Scientist: This site mixes exposed aromatic and aliphatic side chains with polar groups and open stretches of backbone. How can a small protein cover the greasy parts without leaving the polar ones unpaired? The target is a DUF596 domain-containing protein from Pseudomonas.

Target sequence: MNTINDDLYNLILESAYGFDTGSLWLSILNEFPDESLDNRKEIFLDVMSRLLKEGKARLALQVYLEGSTDDQINQFRDAWPQWDDIDEDTFWVRKDGVACTPGGLVWVYENGAEVWT

Starting minibinder, 64 residues: SNEEFIKKKEKFLEHAKGMLRLVREAKEAGVSVKFGPASQSPDYEAMLEMQIEELEKIIEKLKQ

Folding the sequences together gives this model.
Amino acid sequence: MNTINDDLYNLILESAYGFDTGSLWLSILNEFPDESLDNRKEIFLDVMSRLLKEGKARLALQVYLEGSTDDQINQFRDAWPQWDDIDEDTFWVRKDGVACTPGGLVWVYENGAEVWT
Amino acid sequence: SNEEFIKKKEKFLEHAKGMLRLVREAKEAGVSVKFGPASQSPDYEAMLEMQIEELEKIIEKLKQ
């Protein structure tokens, strides 16, 4: 099921293109102020999945993440912290100040440049 | 509206400042931040400082 339409997807990207996953999360929070945290999580994962499938972004930490788009998205699902354990405004930064994501965004520009966030 | 645009930029600024604070605190504590690929670079702190300066300039200009 497509959870967001093309116009809303493009609006989210206009704000977040070139920025880290935390900024993508904030862009989604800005556009969905009345949604639950669980629904915003699913919107975030759907947007990330679409970015990967369309080739607009890749995911990496020290190296690029391996596996299919679904495998990589499932790494986020499997590792997603409890809402009580994180500061949602800084995305996956735990209340004790430790940040540890499966990977972060690498944006792919029209000229082929890749920008690590 | 211009106010909504400023508000969005201010949220990105607060996020960037939060990440910079976290990076500095992690350095003092001898731990690493594992947020994204740029966080694995020794240049990450400087990159965040530049990003904050850019956002502050954009917001200042928009408020004029």

Colleague: Every structure and every effect on binding here is calculated, and none is measured. The starting binder lays its first helix against the target's helical face, around F19, L26 and N30. A binder loop, including residues 34 to 40, runs along the target's A99 to T101 and reaches W116 and T117.

Scientist: What does K11S+V33F+Y44L do?

Colleague: It is predicted to destabilize the complex greatly. Binder K11, in the first helix, hydrogen-bonds to target N30, and serine may be too short to reach. V33, in the loop, only grazes target A99, and Y44, in the second helix, has no lasting contact. The variant has no reliable placement, and the blame cannot be divided among the replacements.

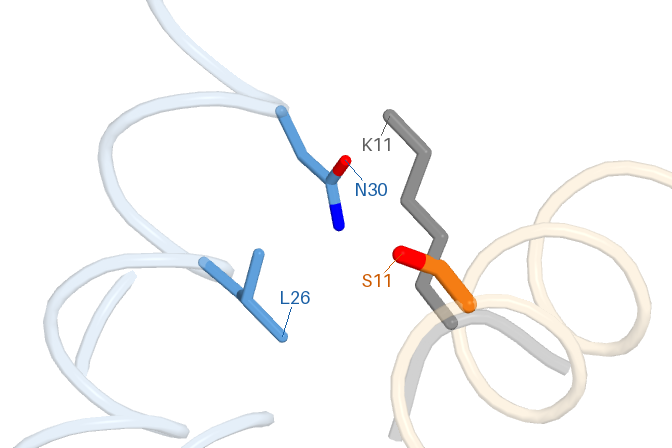
K11S near target L26 and N30, overlaid on the earlier pose, with the old side chain gray, the new one orange and target residues blue. The close-ups each come from a single predicted structure, whose polar contacts are dashed; the text goes by what most predictions agree on, which may be fewer bonds.

Scientist: And P37S, in the loop?

Colleague: A much weaker binder is expected. The proline rests against target A60, G104, W116 and T117, while the serine variant cannot be docked with certainty. This particular loop may depend on proline's rigidity or its nonpolar ring.

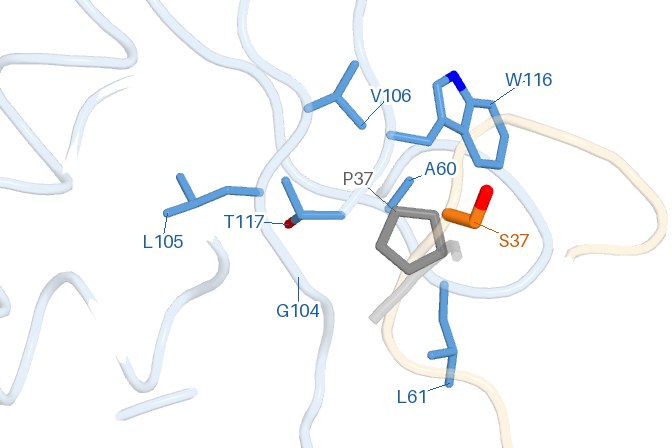
P37S overlaid on the earlier pose, near target A60, G104, W116 and T117.

Scientist: What about its neighbor, with G36I?

Colleague: That is predicted to be strongly destabilizing, with no dependable bound arrangement. Binder G36 lightly brushes target A60, L61, T101, G104 and T117. A branched side chain probably lacks room there, or restricts a bend that glycine allows.

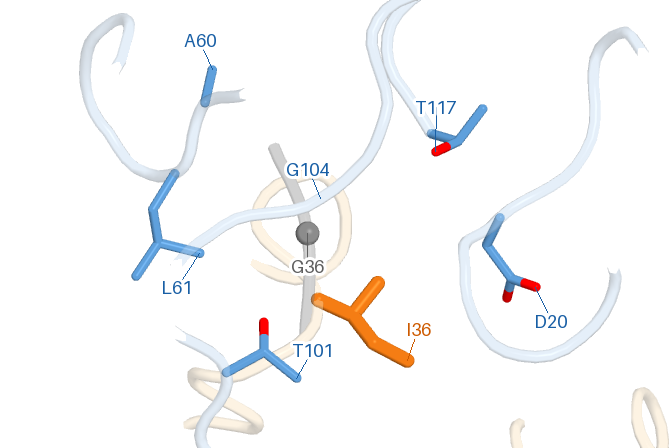
G36I overlaid on the earlier pose, among target A60, L61, T101, G104 and T117.

Scientist: How does F35W+S39K+Q40M fare?

Colleague: It is expected to bind far more weakly. In the binder's loop, F35 lies against target D20, F91 and T101, S39 skims T117, and Q40 touches L61 and hydrogen-bonds to Q62. Tryptophan adds bulk, lysine adds charge and methionine removes an amide. Any of these could explain why the model finds no convincing fit.

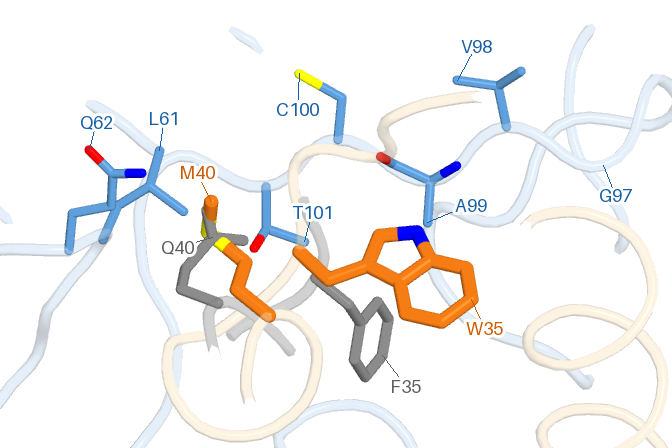
F35W and Q40M, with target L61, Q62 and G97 to T101.

Scientist: Suppose the step is K34L.

Colleague: The complex is predicted to be much less stable, and its geometry becomes uncertain. Binder K34 leans on target L61 and C100 and pairs its backbone with A99 and T101. Leucine could in principle keep that pairing, so lysine's long, unbranched shape or its charge may matter.

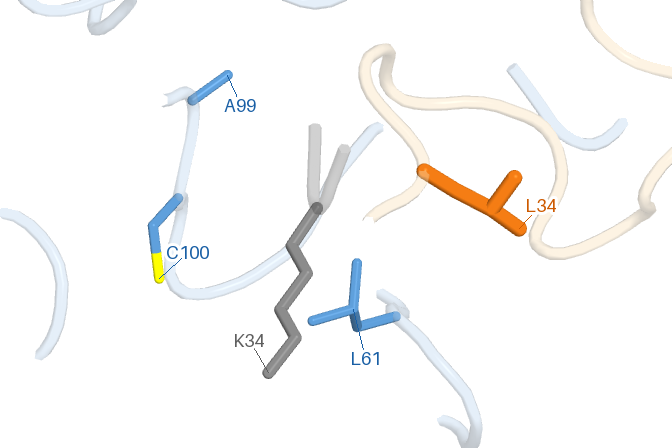
K34L overlaid on the earlier pose, beside target L61, A99 and C100.

Scientist: And M19I, in the first helix?

Colleague: This too is expected to be a far weaker binder, without a trustworthy pose. Binder M19 makes only glancing contact with target T90 and V93, which does little to explain such a loss. Isoleucine's branching close to the backbone may sit poorly in the helix.

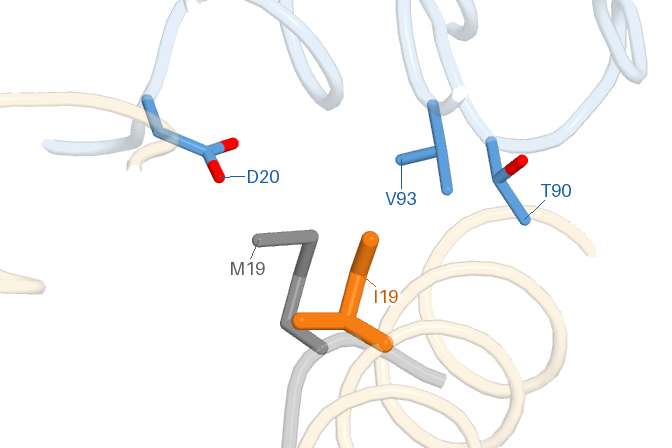
M19I, with target D20, T90 and V93.

Scientist: What happens with F35L?

Colleague: The prediction is a large destabilization, and no clear binding mode emerges. Leucine is still hydrophobic, but it presumably cannot reproduce the broad, flat surface that phenylalanine offers target D20, F91 and T101.

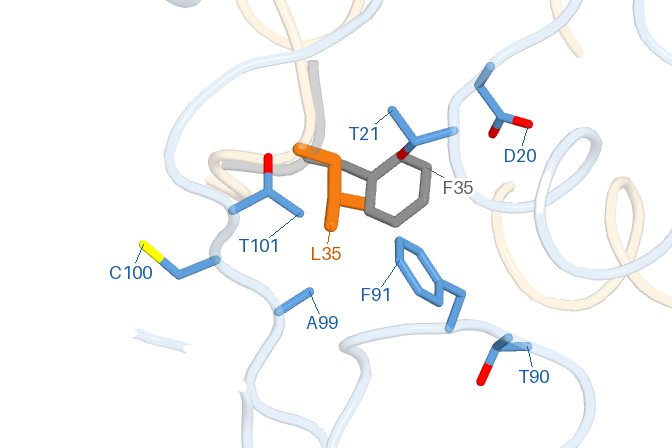
F35L, with target D20, F91 and A99 to T101.

Scientist: How about F12Y+L22M+F35M?

Colleague: Much weaker binding is expected. In the binder's first helix, F12 nestles among target S15, A16, F19, S23 and L26, and L22 meets V93 and G97. This step alters both and also removes the ring at binder position 35. The variant settles nowhere convincing, and no one replacement can be singled out.

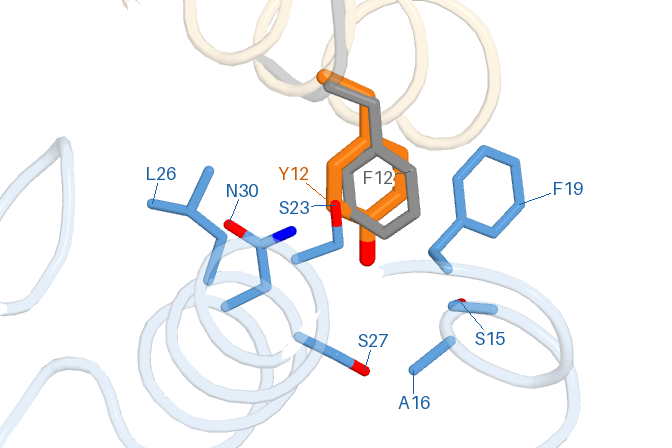
F12Y overlaid on the earlier pose, near target S15, A16, F19, S23 and L26.

Scientist: What does K8N do, in the first helix?

Colleague: It is predicted to stabilize the complex greatly, and it becomes the best design so far. The lysine lay against target N30 and formed a salt bridge with E31. Asparagine gives up both and hydrogen-bonds to target S15. Binder H15 also gains contact with target D89, and binder L22 with T90. The short amide may let the helix seat better, which would outweigh an exposed salt bridge.

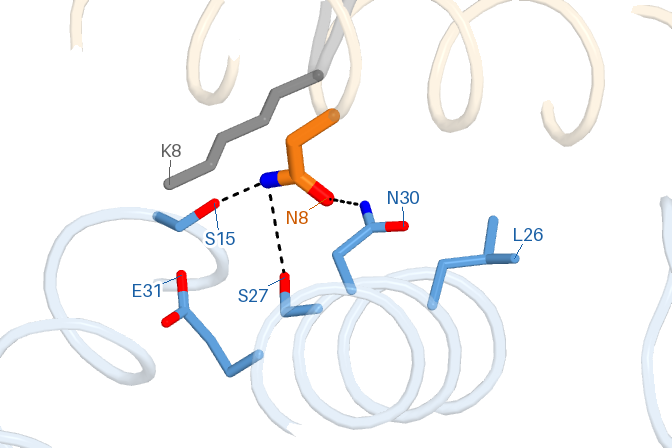
K8N, with target S15, L26, S27, N30 and E31.

Scientist: Building on that design, what about N8W?

Colleague: It is expected to be a much weaker binder. A large indole replaces the amide that bonded to target S15, and the docking becomes unreliable. Crowding against the target's helices is a plausible cause.

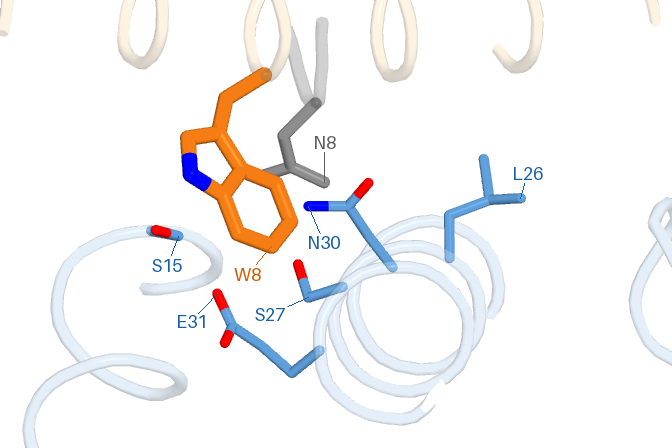
N8W, with target S15, L26, S27, N30 and E31.

Scientist: And N8K+K34L+F35G?

Colleague: Together they are predicted to destabilize the complex severely, and the binder shifts. Its restored K8 loses the bond to target S15 and hardly reaches N30. L34 trades target L61 and C100 for A99. F35, which in the best design so far rests on target V93, becomes a glycine that merely skirts A60, G104 and T117. Binder M19 and Y44 find new contacts around target D20, but binder F12 leaves F19 and binder H15 leaves D89. The separate effects cannot be untangled.

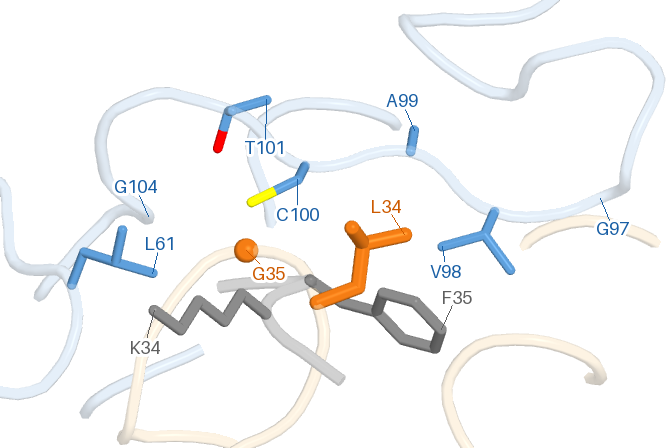
K34L and F35G, with target L61, G97 to T101 and G104.

Scientist: What comes of F35Y+P37S+A38M?

Colleague: This variant is expected to be a stronger binder, and it takes over as the best design so far, keeping N8. Where phenylalanine met only target V93, Y35 also touches D20, G22, F91, W92, A99 and T101, and hydrogen-bonds to the backbone of F91, a bond its hydroxyl makes possible. Its own backbone bonds to target T101.

Binder S37 loses proline's contacts with target L61 and V106, stays against A60, G104 and W116, and bonds to the backbone of L105 and T117. M38 keeps alanine's backbone pairing with target T117 and reaches W116. Elsewhere, binder L22 gains target G97 and binder M47 gains T117, while binder H15 loses contacts at D20 and D89. The credit belongs to the combination. P37S alone fared badly in the starting design, so its effect appears to depend on its surroundings.

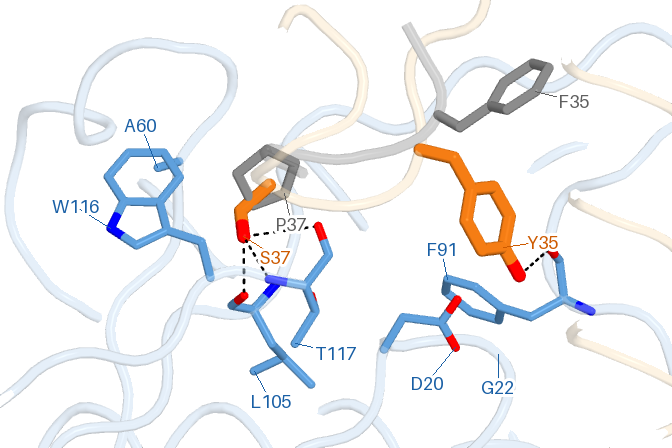
F35Y and P37S, with target D20, G22, A60, F91, L105, W116 and T117.

Scientist: From there, what does Y44F do?

Colleague: A large loss of stability is predicted. Either ring, on the binder's second helix, makes only faint contact with target T117, so direct contacts do not explain it. Binder Y35 loses target G22 and W92, suggesting that the hydroxyl at position 44 might help hold the loop in place.

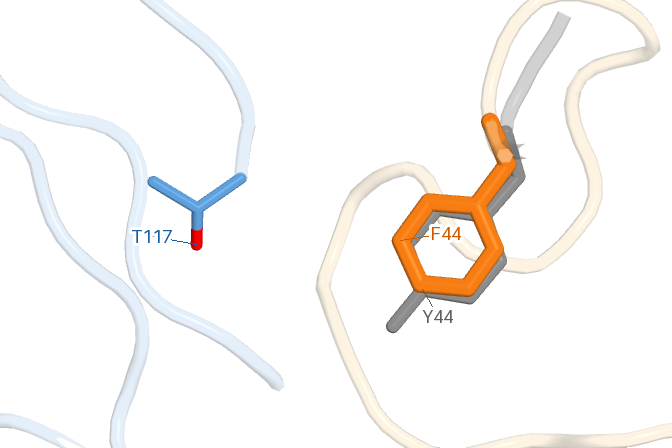
Y44F beside target T117.

Scientist: And N8H?

Colleague: The histidine version is expected to bind far more weakly. It keeps the hydrogen bond to target S15 and even adds contact with S27 and N30. However, binder L22 loses target G97, and binder Y35 loses G22 and its bond to F91. The larger side chain may nudge the whole binder, which would fit the poorer showing of lysine and tryptophan here.

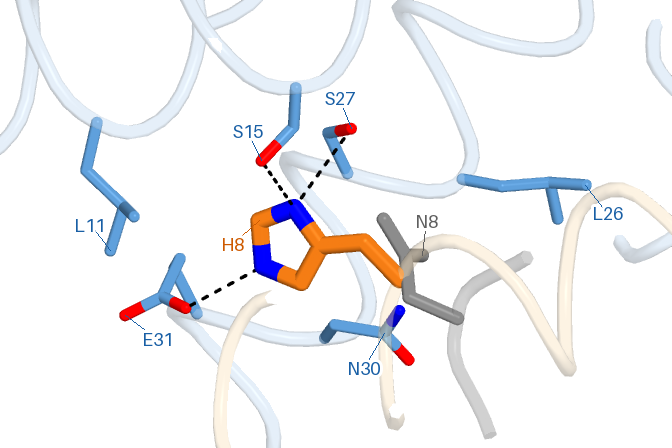
N8H, with target S15, L26, S27 and N30.

Scientist: How does K11Q compare?

Colleague: Predicted stability is essentially unchanged, so it is not carried forward. In this design, binder K11 only brushes target L26. Glutamine hydrogen-bonds to target N30, and binder Q40 gains contact with L61. An exposed hydrogen bond may bring little because water is an equally good partner.

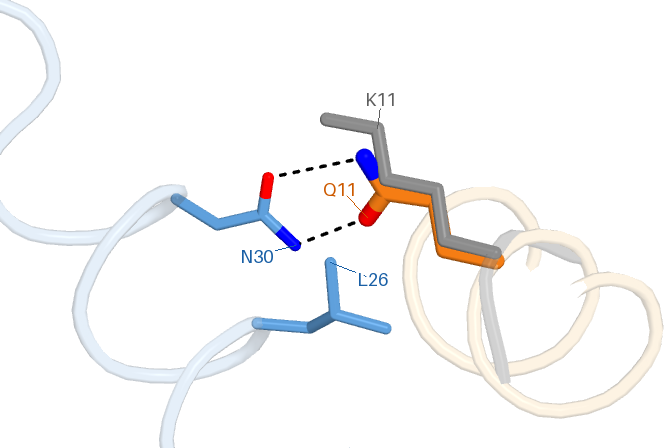
K11Q, with target L26 and N30.

Scientist: What about S37A?

Colleague: It is expected to bind about as well, and serine stays. Alanine loses the hydroxyl's bonds to the backbone of target L105 and T117, but still sits against A60, G104 and W116. Its backbone pairs with target T117 and now Q62 too. Binder M38 gains contact with target T117, while binder Y35 loses G22. The serine hydroxyl therefore seems dispensable.

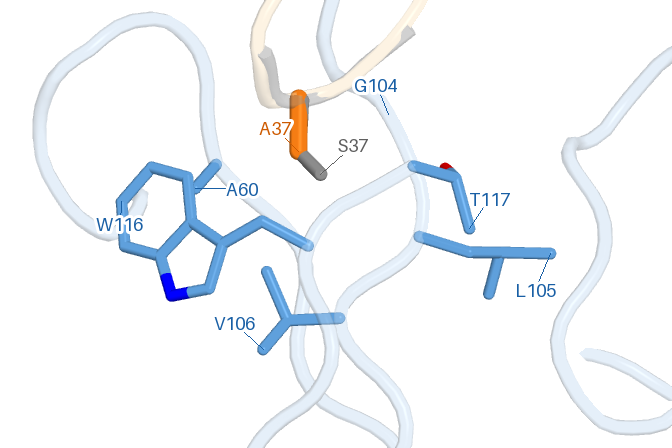
S37A, with target A60, G104, L105, W116 and T117.

Scientist: And F12V+S37G+M38F?

Colleague: That is predicted to destabilize the complex heavily, leaving no credible docked structure. Valine shrinks the binder side chain covering target F19 and L26, glycine may loosen the loop, and phenylalanine puts a rigid ring where methionine met target W116. Which matters most is unresolved.

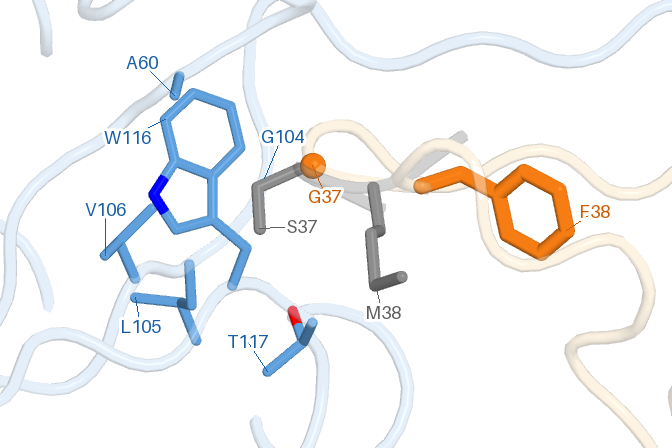
S37G and M38F, with target A60, G104, W116 and T117.

Scientist: Which design comes out best overall?

Colleague: The one carrying K8N+F35Y+P37S+A38M. It is expected to be a much stronger binder than the start, and its interface is modelled with confidence.

Final sequence: SNEEFIKNKEKFLEHAKGMLRLVREAKEAGVSVKYGSMSQSPDYEAMLEMQIEELEKIIEKLKQ

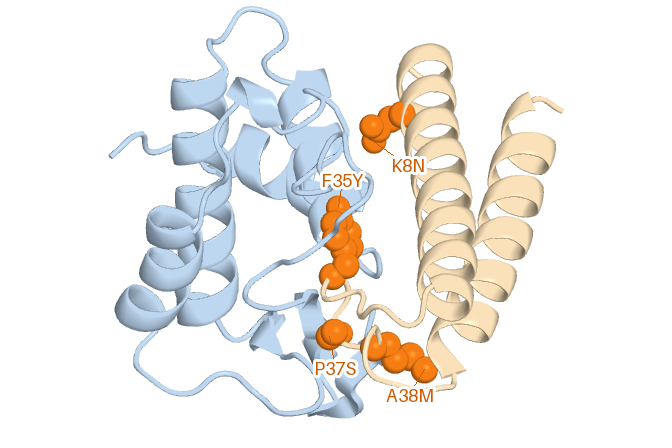
The final complex, with the target pale blue, the binder pale orange and side chains that differ from the start as orange spheres.

Scientist: So what does this target want from a binder?

Colleague: On the first helix, the predictions favor a small amide at binder position 8, bonding to target S15. They retain F12 over target F19 and L26, and H15 beside D20, though neither is tested alone. In the binder's loop they favor backbone pairing with target A99, T101 and T117, along with lysine at 34 and glycine at 36. The preferred combination has tyrosine at 35 reaching the backbone of target F91, serine or alanine at 37, and methionine at 38 against target W116.

They argue against bulk at binder positions 8 and 36, leucine at 34, and losing the ring at 35. They also disfavor M19I and Y44F, even though those residues make little direct contact. An added contact appears to help only when the helix and loop both stay seated.